The target is an Orn/Lys/Arg decarboxylase C-terminal domain-containing protein from Geomicrobium sp. JCM 19055.

Target sequence (possibly a single domain): MVEHDVKLCSMEASVGEIIAENIVPYPPGIPLFIAGETIDAKRLRYLLEWVDHGGKLQNEEHVRNGQVLVRK

Starting nanobody binder, numbered sequentially along the chain: QVQLVESGGGLVQAGGSLRLSCAASGYKGEPIFFGWFRQAPGKEREGVAAMFERNGILLYADSVKGRFTISRDKGKNTVYLQMDSLKPEDTATYYCAALVYSEGGKIVLHWGQGTQVTVSS

The predicted pose of the binder on its target:
Amino acid sequence: MVEHDVKLCSMEASVGEIIAENIVPYPPGIPLFIAGETIDAKRLRYLLEWVDHGGKLQNEEHVRNGQVLVRK
Amino acid sequence: QVQLVESGGGLVQAGGSLRLSCAASGYKGEPIFFGWFRQAPGKEREGVAAMFERNGILLYADSVKGRFTISRDKGKNTVYLQMDSLKPEDTATYYCAALVYSEGGKIVLHWGQGTQVTVSS
Repeated sequence: MVEHDVKLCSMEASVGEIIAENIVPYPPGIPLFIAGETIDAKRLRYLLEWVDHGGKLQNEEHVRNGQVLVRK
Repeated sequence: QVQLVESGGGLVQAGGSLRLSCAASGYKGEPIFFGWFRQAPGKEREGVAAMFERNGILLYADSVKGRFTISRDKGKNTVYLQMDSLKPEDTATYYCAALVYSEGGKIVLHWGQGTQVTVSS
């Protein structure tokens, strides 16, 4: 099991970073991002739109503040 | 009013395939997503697959990745779930769902009545 150092990153500046948390829209309760994936522009744009329209996530800690947890 | 009507469920042996259909009508504009959910007796309803039309994003529950495929025929307003390599643990009632904007900007999830899928060993 390998643990990595993490940092908070502005969502709008996060393309190319490796996400360090799961992002799960609810509904449907299926992960949009899984920890360890590289953040791509297409899925990030969906996430931004989802949040802007009041969509719910299973984990909202950082996204509520416009941020995502990423690996350093 | 939004209507979703599932069909294609049935009894199939493990390793077999089924294709579920969902005839969708009555929504204004494009839905945020079309999805398939399932519920086995004594369990909570879970998301299986979702199609986010505007973004071109398809999501699958880990338990069905590589075996199930969601698709849509826009000309027939029909959403499909192709289920291959079926296992007894896929036995459930399968529901079609559509997430749409209501007047006032709130999102609303609409459900079909469900279709039974039973996978025997």

All structures and effects on binding described here were inferred by computation, and none was measured.

## Trial 1: Phe33Leu

With Phe33Leu in the binder's CDR1, the modelled interface deteriorated. Phe33 had rested against target Pro27 and Pro28, whereas the leucine variant could not be placed reliably. Aromatic rings stack well on proline, an interaction the edit may have removed. The starting sequence remained the working design.

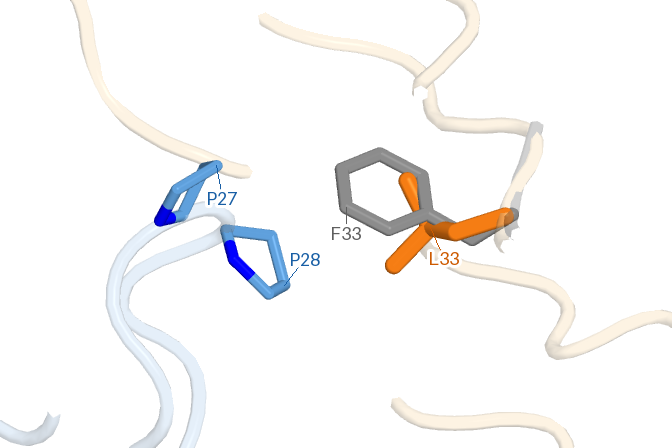
Phe33Leu laid onto the earlier design's pose, with the old side chain gray, the new one orange and target Pro27 and Pro28 blue. These views use one predicted model apiece and draw its polar contacts as dashes; a bond that most other predictions lack is treated as absent in the text.

## Trial 2: Tyr101Glu

The CDR3 edit Tyr101Glu made little difference to the modelled interface and was not kept. Tyrosine had packed against target His53 and hydrogen-bonded to it, while glutamate only grazed it. Those tyrosine contacts therefore appeared dispensable.

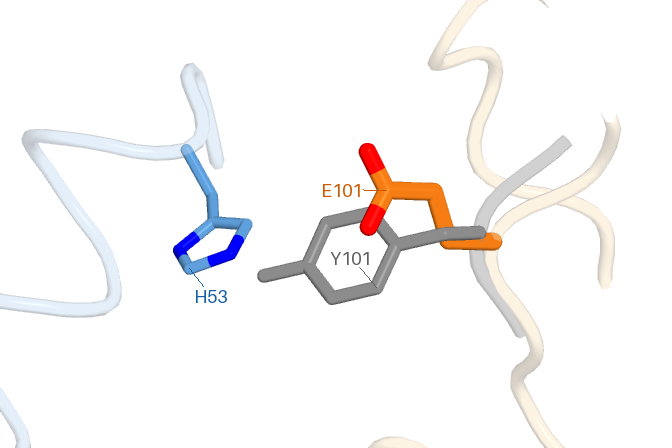
Tyr101Glu beside target His53.

## Trial 3: Ile107Arg

Ile107Arg, in CDR3, improved the modelled interface and entered the working design. Isoleucine had scarcely reached target Gly55. Arginine lay against target Trp50 and hydrogen-bonded to the backbone of target His53, although binder Tyr101 stopped packing on that histidine. The longer side chain probably helped by reaching both partners.

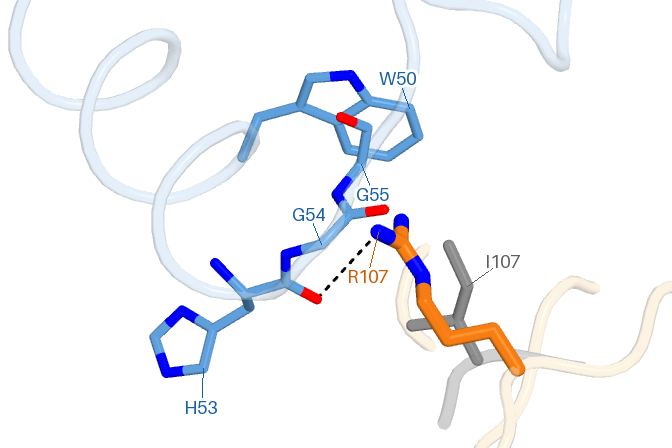
Ile107Arg with target Trp50, His53, Gly54 and Gly55.

## Trial 4: Ile32Leu, Phe33Trp and Asn55Trp

Together, Ile32Leu and Phe33Trp in CDR1 and Asn55Trp in CDR2 were expected to hurt binding, and all were discarded. Leu32 settled onto target Trp50, Trp33 kept both proline contacts, and Trp55 added packing on target Glu49. Elsewhere, binder Gly56 lost its backbone hydrogen bond to target Lys42, and binder Leu99 and Leu109 came away from target Pro27. The larger rings may have displaced their neighbours, but no single edit could be blamed.

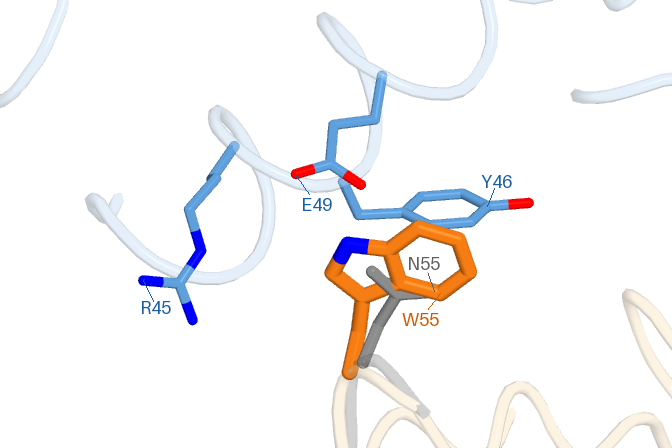
Asn55Trp with target Arg45, Tyr46 and Glu49.

## Trial 5: Leu99Ile

After Leu99Ile in CDR3, the modelled interface deteriorated sharply, so leucine stayed. It had contacted both target Pro27 and Trp50, and the variant yielded no dependable binding geometry. Since the two residues are isomers, shape was the likely cause: branching next to the backbone may fit poorly here.

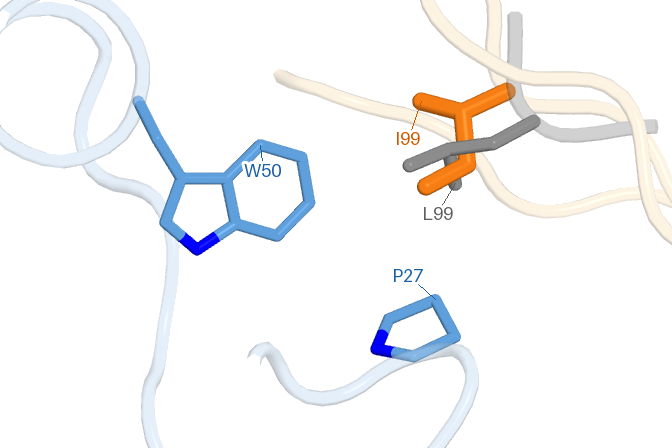
Leu99Ile with target Pro27 and Trp50.

## Trial 6: Phe52Ile

The CDR2 edit Phe52Ile greatly improved the modelled interface and was carried forward. Phenylalanine had touched target Pro28, Tyr46 and Trp50, whereas isoleucine kept only Tyr46, which binder Ile32 now also reached. Hydrogen bonds from binder Asn55 to target Glu49 and from binder Gly56 to target Lys42 disappeared, as did the packing of binder Arg107 on target Trp50. These contacts alone did not explain the gain, though removing a rigid ring may have let the surfaces settle together.

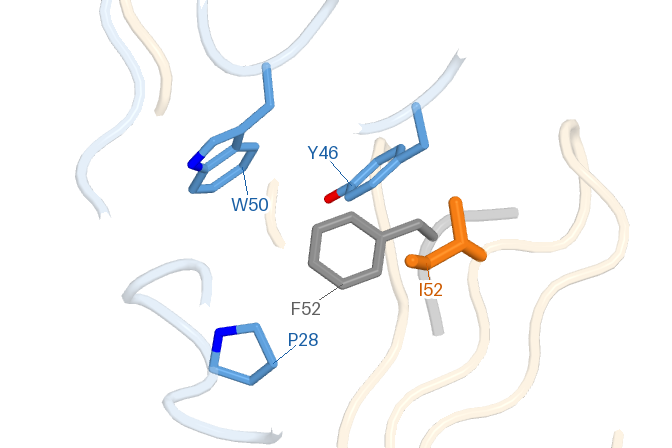
Phe52Ile with target Pro28, Tyr46 and Trp50.

## Trial 7: Leu99Pro

Leu99Pro in CDR3 was expected to hurt binding severely and was rejected. Leucine had leaned on target Trp50, but proline found no lasting partner, and binder Arg107 lost a hydrogen bond to the backbone of target Gly54. Proline restricts the backbone and lacks an amide hydrogen, so it may have distorted the loop.

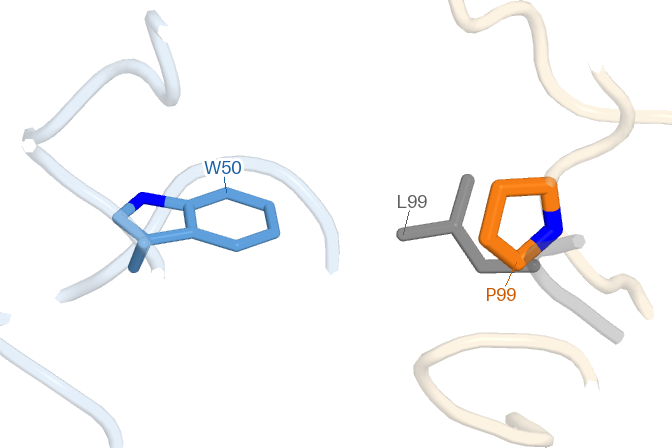
Leu99Pro with target Trp50.

## Trial 8: Arg54Lys

Arg54Lys in CDR2 was predicted to be neutral, and arginine was retained. Lysine formed a salt bridge with target Glu49, which arginine only brushed in this model. Exposed charge pairs often give little net benefit because water competes for both partners, which may have applied here.

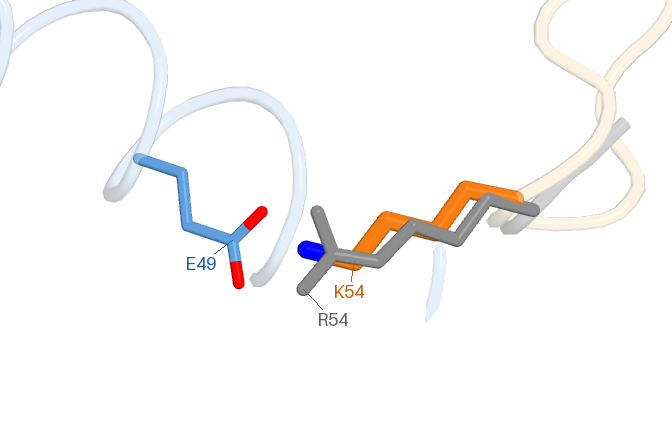
Arg54Lys beside target Glu49.

## Trial 9: Phe33Tyr, Phe34Tyr and Ser102Asp

When Phe33Tyr and Phe34Tyr in CDR1 were combined with Ser102Asp in CDR3, the modelled interface deteriorated, and none was kept. Tyr33 preserved the proline packing and added a hydrogen bond to the backbone of target Pro27, but binder Ile32 lost its hold on target Tyr46. Binder positions 34 and 102 had no persistent target contact before or after. The edits' separate effects remained unresolved.

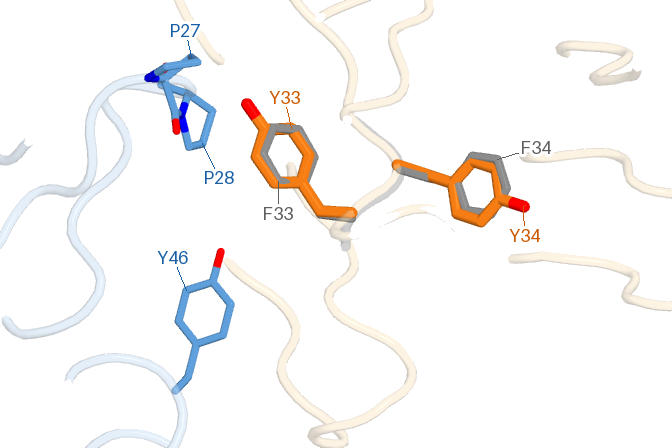
Phe33Tyr and Phe34Tyr with target Pro27, Pro28 and Tyr46.

## Trial 10: Asn55Tyr, Tyr101Leu and Arg107Leu

Asn55Tyr in CDR2, with Tyr101Leu and Arg107Leu in CDR3, was expected to help binding, and all three joined the working design. Asn55 had packed only on target Tyr46, while Tyr55 spread across target Arg45, Tyr46 and Glu49 and hydrogen-bonded to the glutamate. Leu101 packed against target His53, which tyrosine had by then only skimmed. Leu107 gave up arginine's hydrogen bonds to the target backbone but covered target Trp50 as well as His53. Broader packing along this helix plausibly accounted for the gain, although no edit was tested alone.

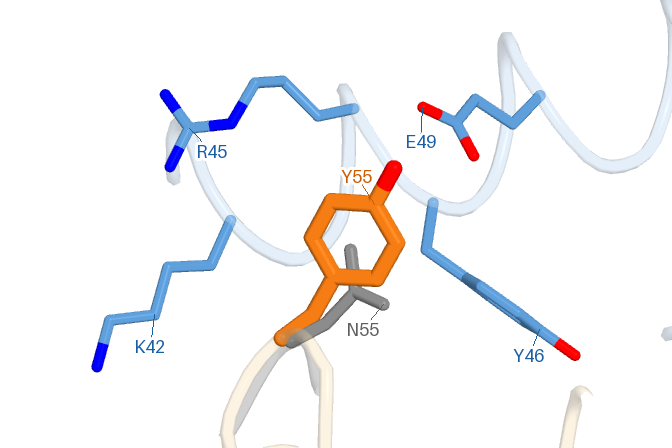
Asn55Tyr with target Lys42, Arg45, Tyr46 and Glu49.

## Trial 11: Leu99Met

Leu99Met in CDR3 left the modelled interface about as favorable as before and was not adopted. Methionine kept target Trp50 and added Pro27. Binder Ile32 and Phe33 also reached target Trp50, and binder Phe37 reached target Pro27, without net benefit. Like leucine, methionine is hydrophobic and unbranched near the backbone, which may explain why it was tolerated where isoleucine and proline were not.

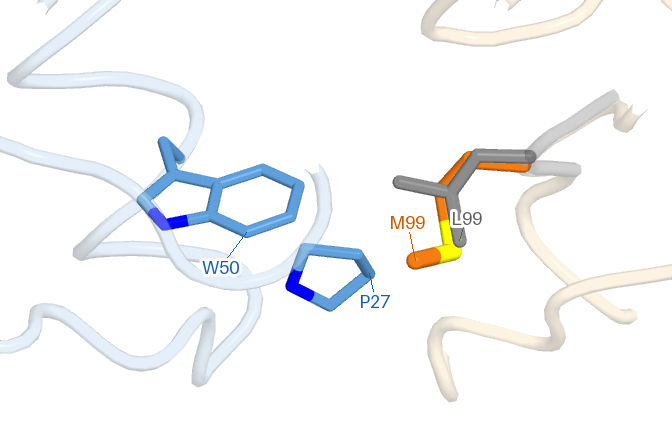
Leu99Met with target Pro27 and Trp50.

## Trial 12: Leu107His

The CDR3 edit Leu107His was expected neither to help nor to hurt, and leucine remained. Both side chains lay against target Trp50 and His53. Reaching these rings seemed to matter more than the polarity of the residue doing so.

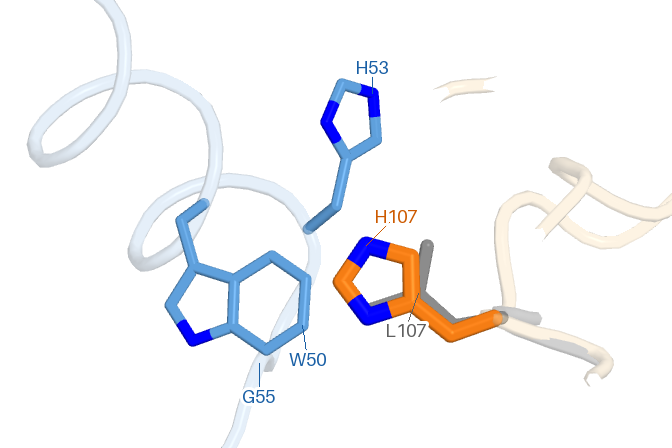
Leu107His with target Trp50, His53 and Gly55.

## Trial 13: Leu109Ile

With Leu109Ile in CDR3, the modelled interface held steady, and the working design was unchanged. Either isomer supplied a nonpolar surface to target Pro27. The same exchange had been costly at binder position 99, suggesting a looser fit at 109.

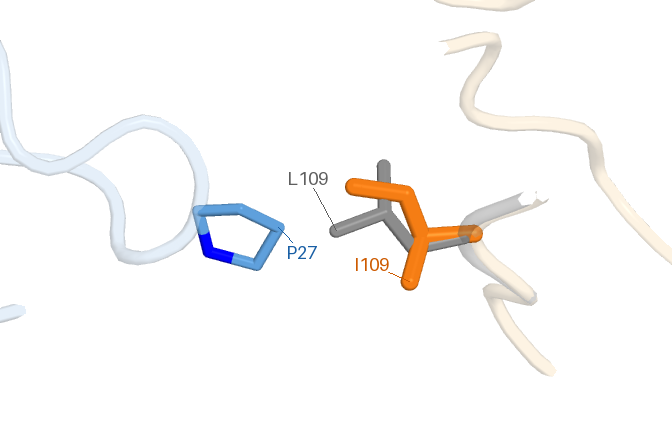
Leu109Ile beside target Pro27.

## Trial 14: Glu30Arg

Glu30Arg reversed a charge in CDR1 with no appreciable predicted effect, and it was set aside. Neither residue engaged the target consistently, which probably explained the indifference.

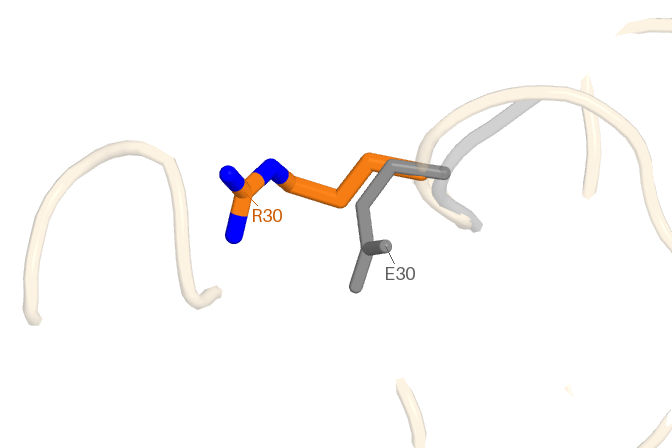
Glu30Arg, with no target residue near enough to be drawn.

## Trial 15: Ile32Gly

Ile32Gly in CDR1 was expected to hurt binding, so isoleucine was kept. Its packing against target Tyr46 dwindled to a marginal touch with glycine. Removing the side chain probably uncovered part of that ring and may also have loosened the loop.

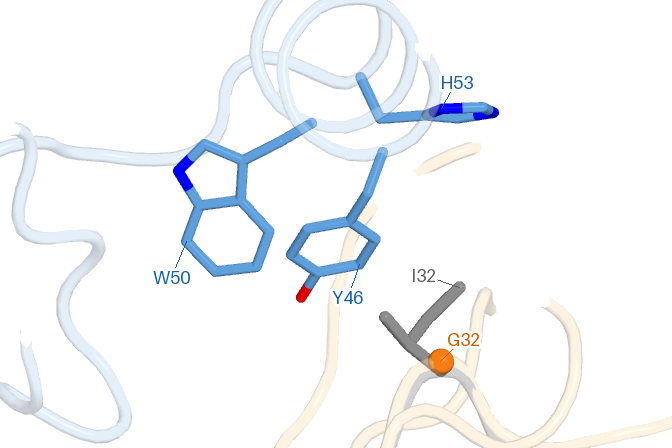
Ile32Gly with target Tyr46, Trp50 and His53.

## Trial 16: Ile52Met

Ile52Met in CDR2 gave a comparable modelled interface and was not carried forward. Methionine maintained the contact with target Tyr46 and restored one with target Pro28. Phenylalanine had touched both too, so its disadvantage more likely lay in its bulky ring than in contact with the proline.

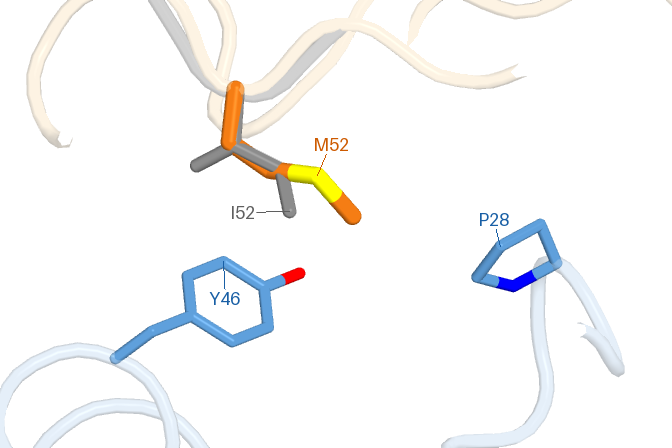
Ile52Met with target Pro28 and Tyr46.

## Final design and target preferences

The best design carried Phe52Ile, Asn55Tyr, Tyr101Leu and Ile107Leu, the last by way of arginine. Its interface was modelled with confidence and was greatly improved over the start.

Final sequence: QVQLVESGGGLVQAGGSLRLSCAASGYKGEPIFFGWFRQAPGKEREGVAAMIERYGILLYADSVKGRFTISRDKGKNTVYLQMDSLKPEDTATYYCAALVLSEGGKLVLHWGQGTQVTVSS

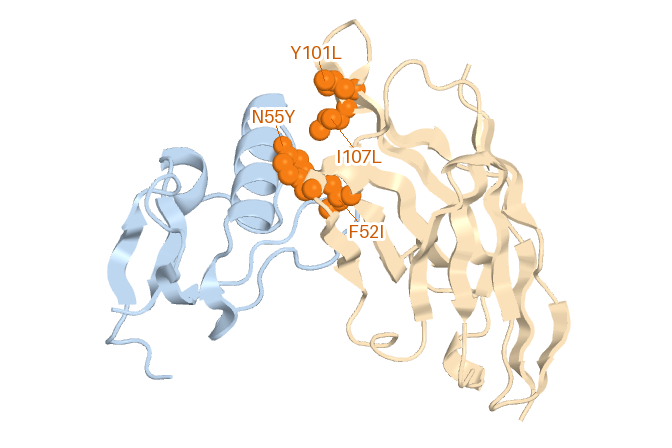
The final complex, with the target pale blue, the binder pale orange and side chains that differ from the start as orange spheres.

The predictions favored a binder that covered the target's proline-rich loop and its Arg43 to His53 helical face with mostly nonpolar side chains. At the loop, binder Phe33, Phe37 and Leu109 met target Pro27 and Pro28, while binder Ile57 and Leu59 covered the neighbouring patch around target Leu32. On the helix, target Tyr46 was best served by isoleucine at binder position 32 and isoleucine or methionine at 52. Target Trp50 and His53 suited leucine or methionine at binder position 99 and leucine or histidine at 107. Binder Tyr55, which hydrogen-bonded to target Glu49, and Leu101 were favored as part of a combination.

The predictions argued against isoleucine or proline at binder position 99, phenylalanine at 52, glycine at 32 and leucine at 33. Larger aromatics at 33 appeared only in unfavorable combinations. Exchanging one charged residue for another at 30 or 54 offered no expected gain, and the fit of a side chain seemed a better guide than how many target residues it touched.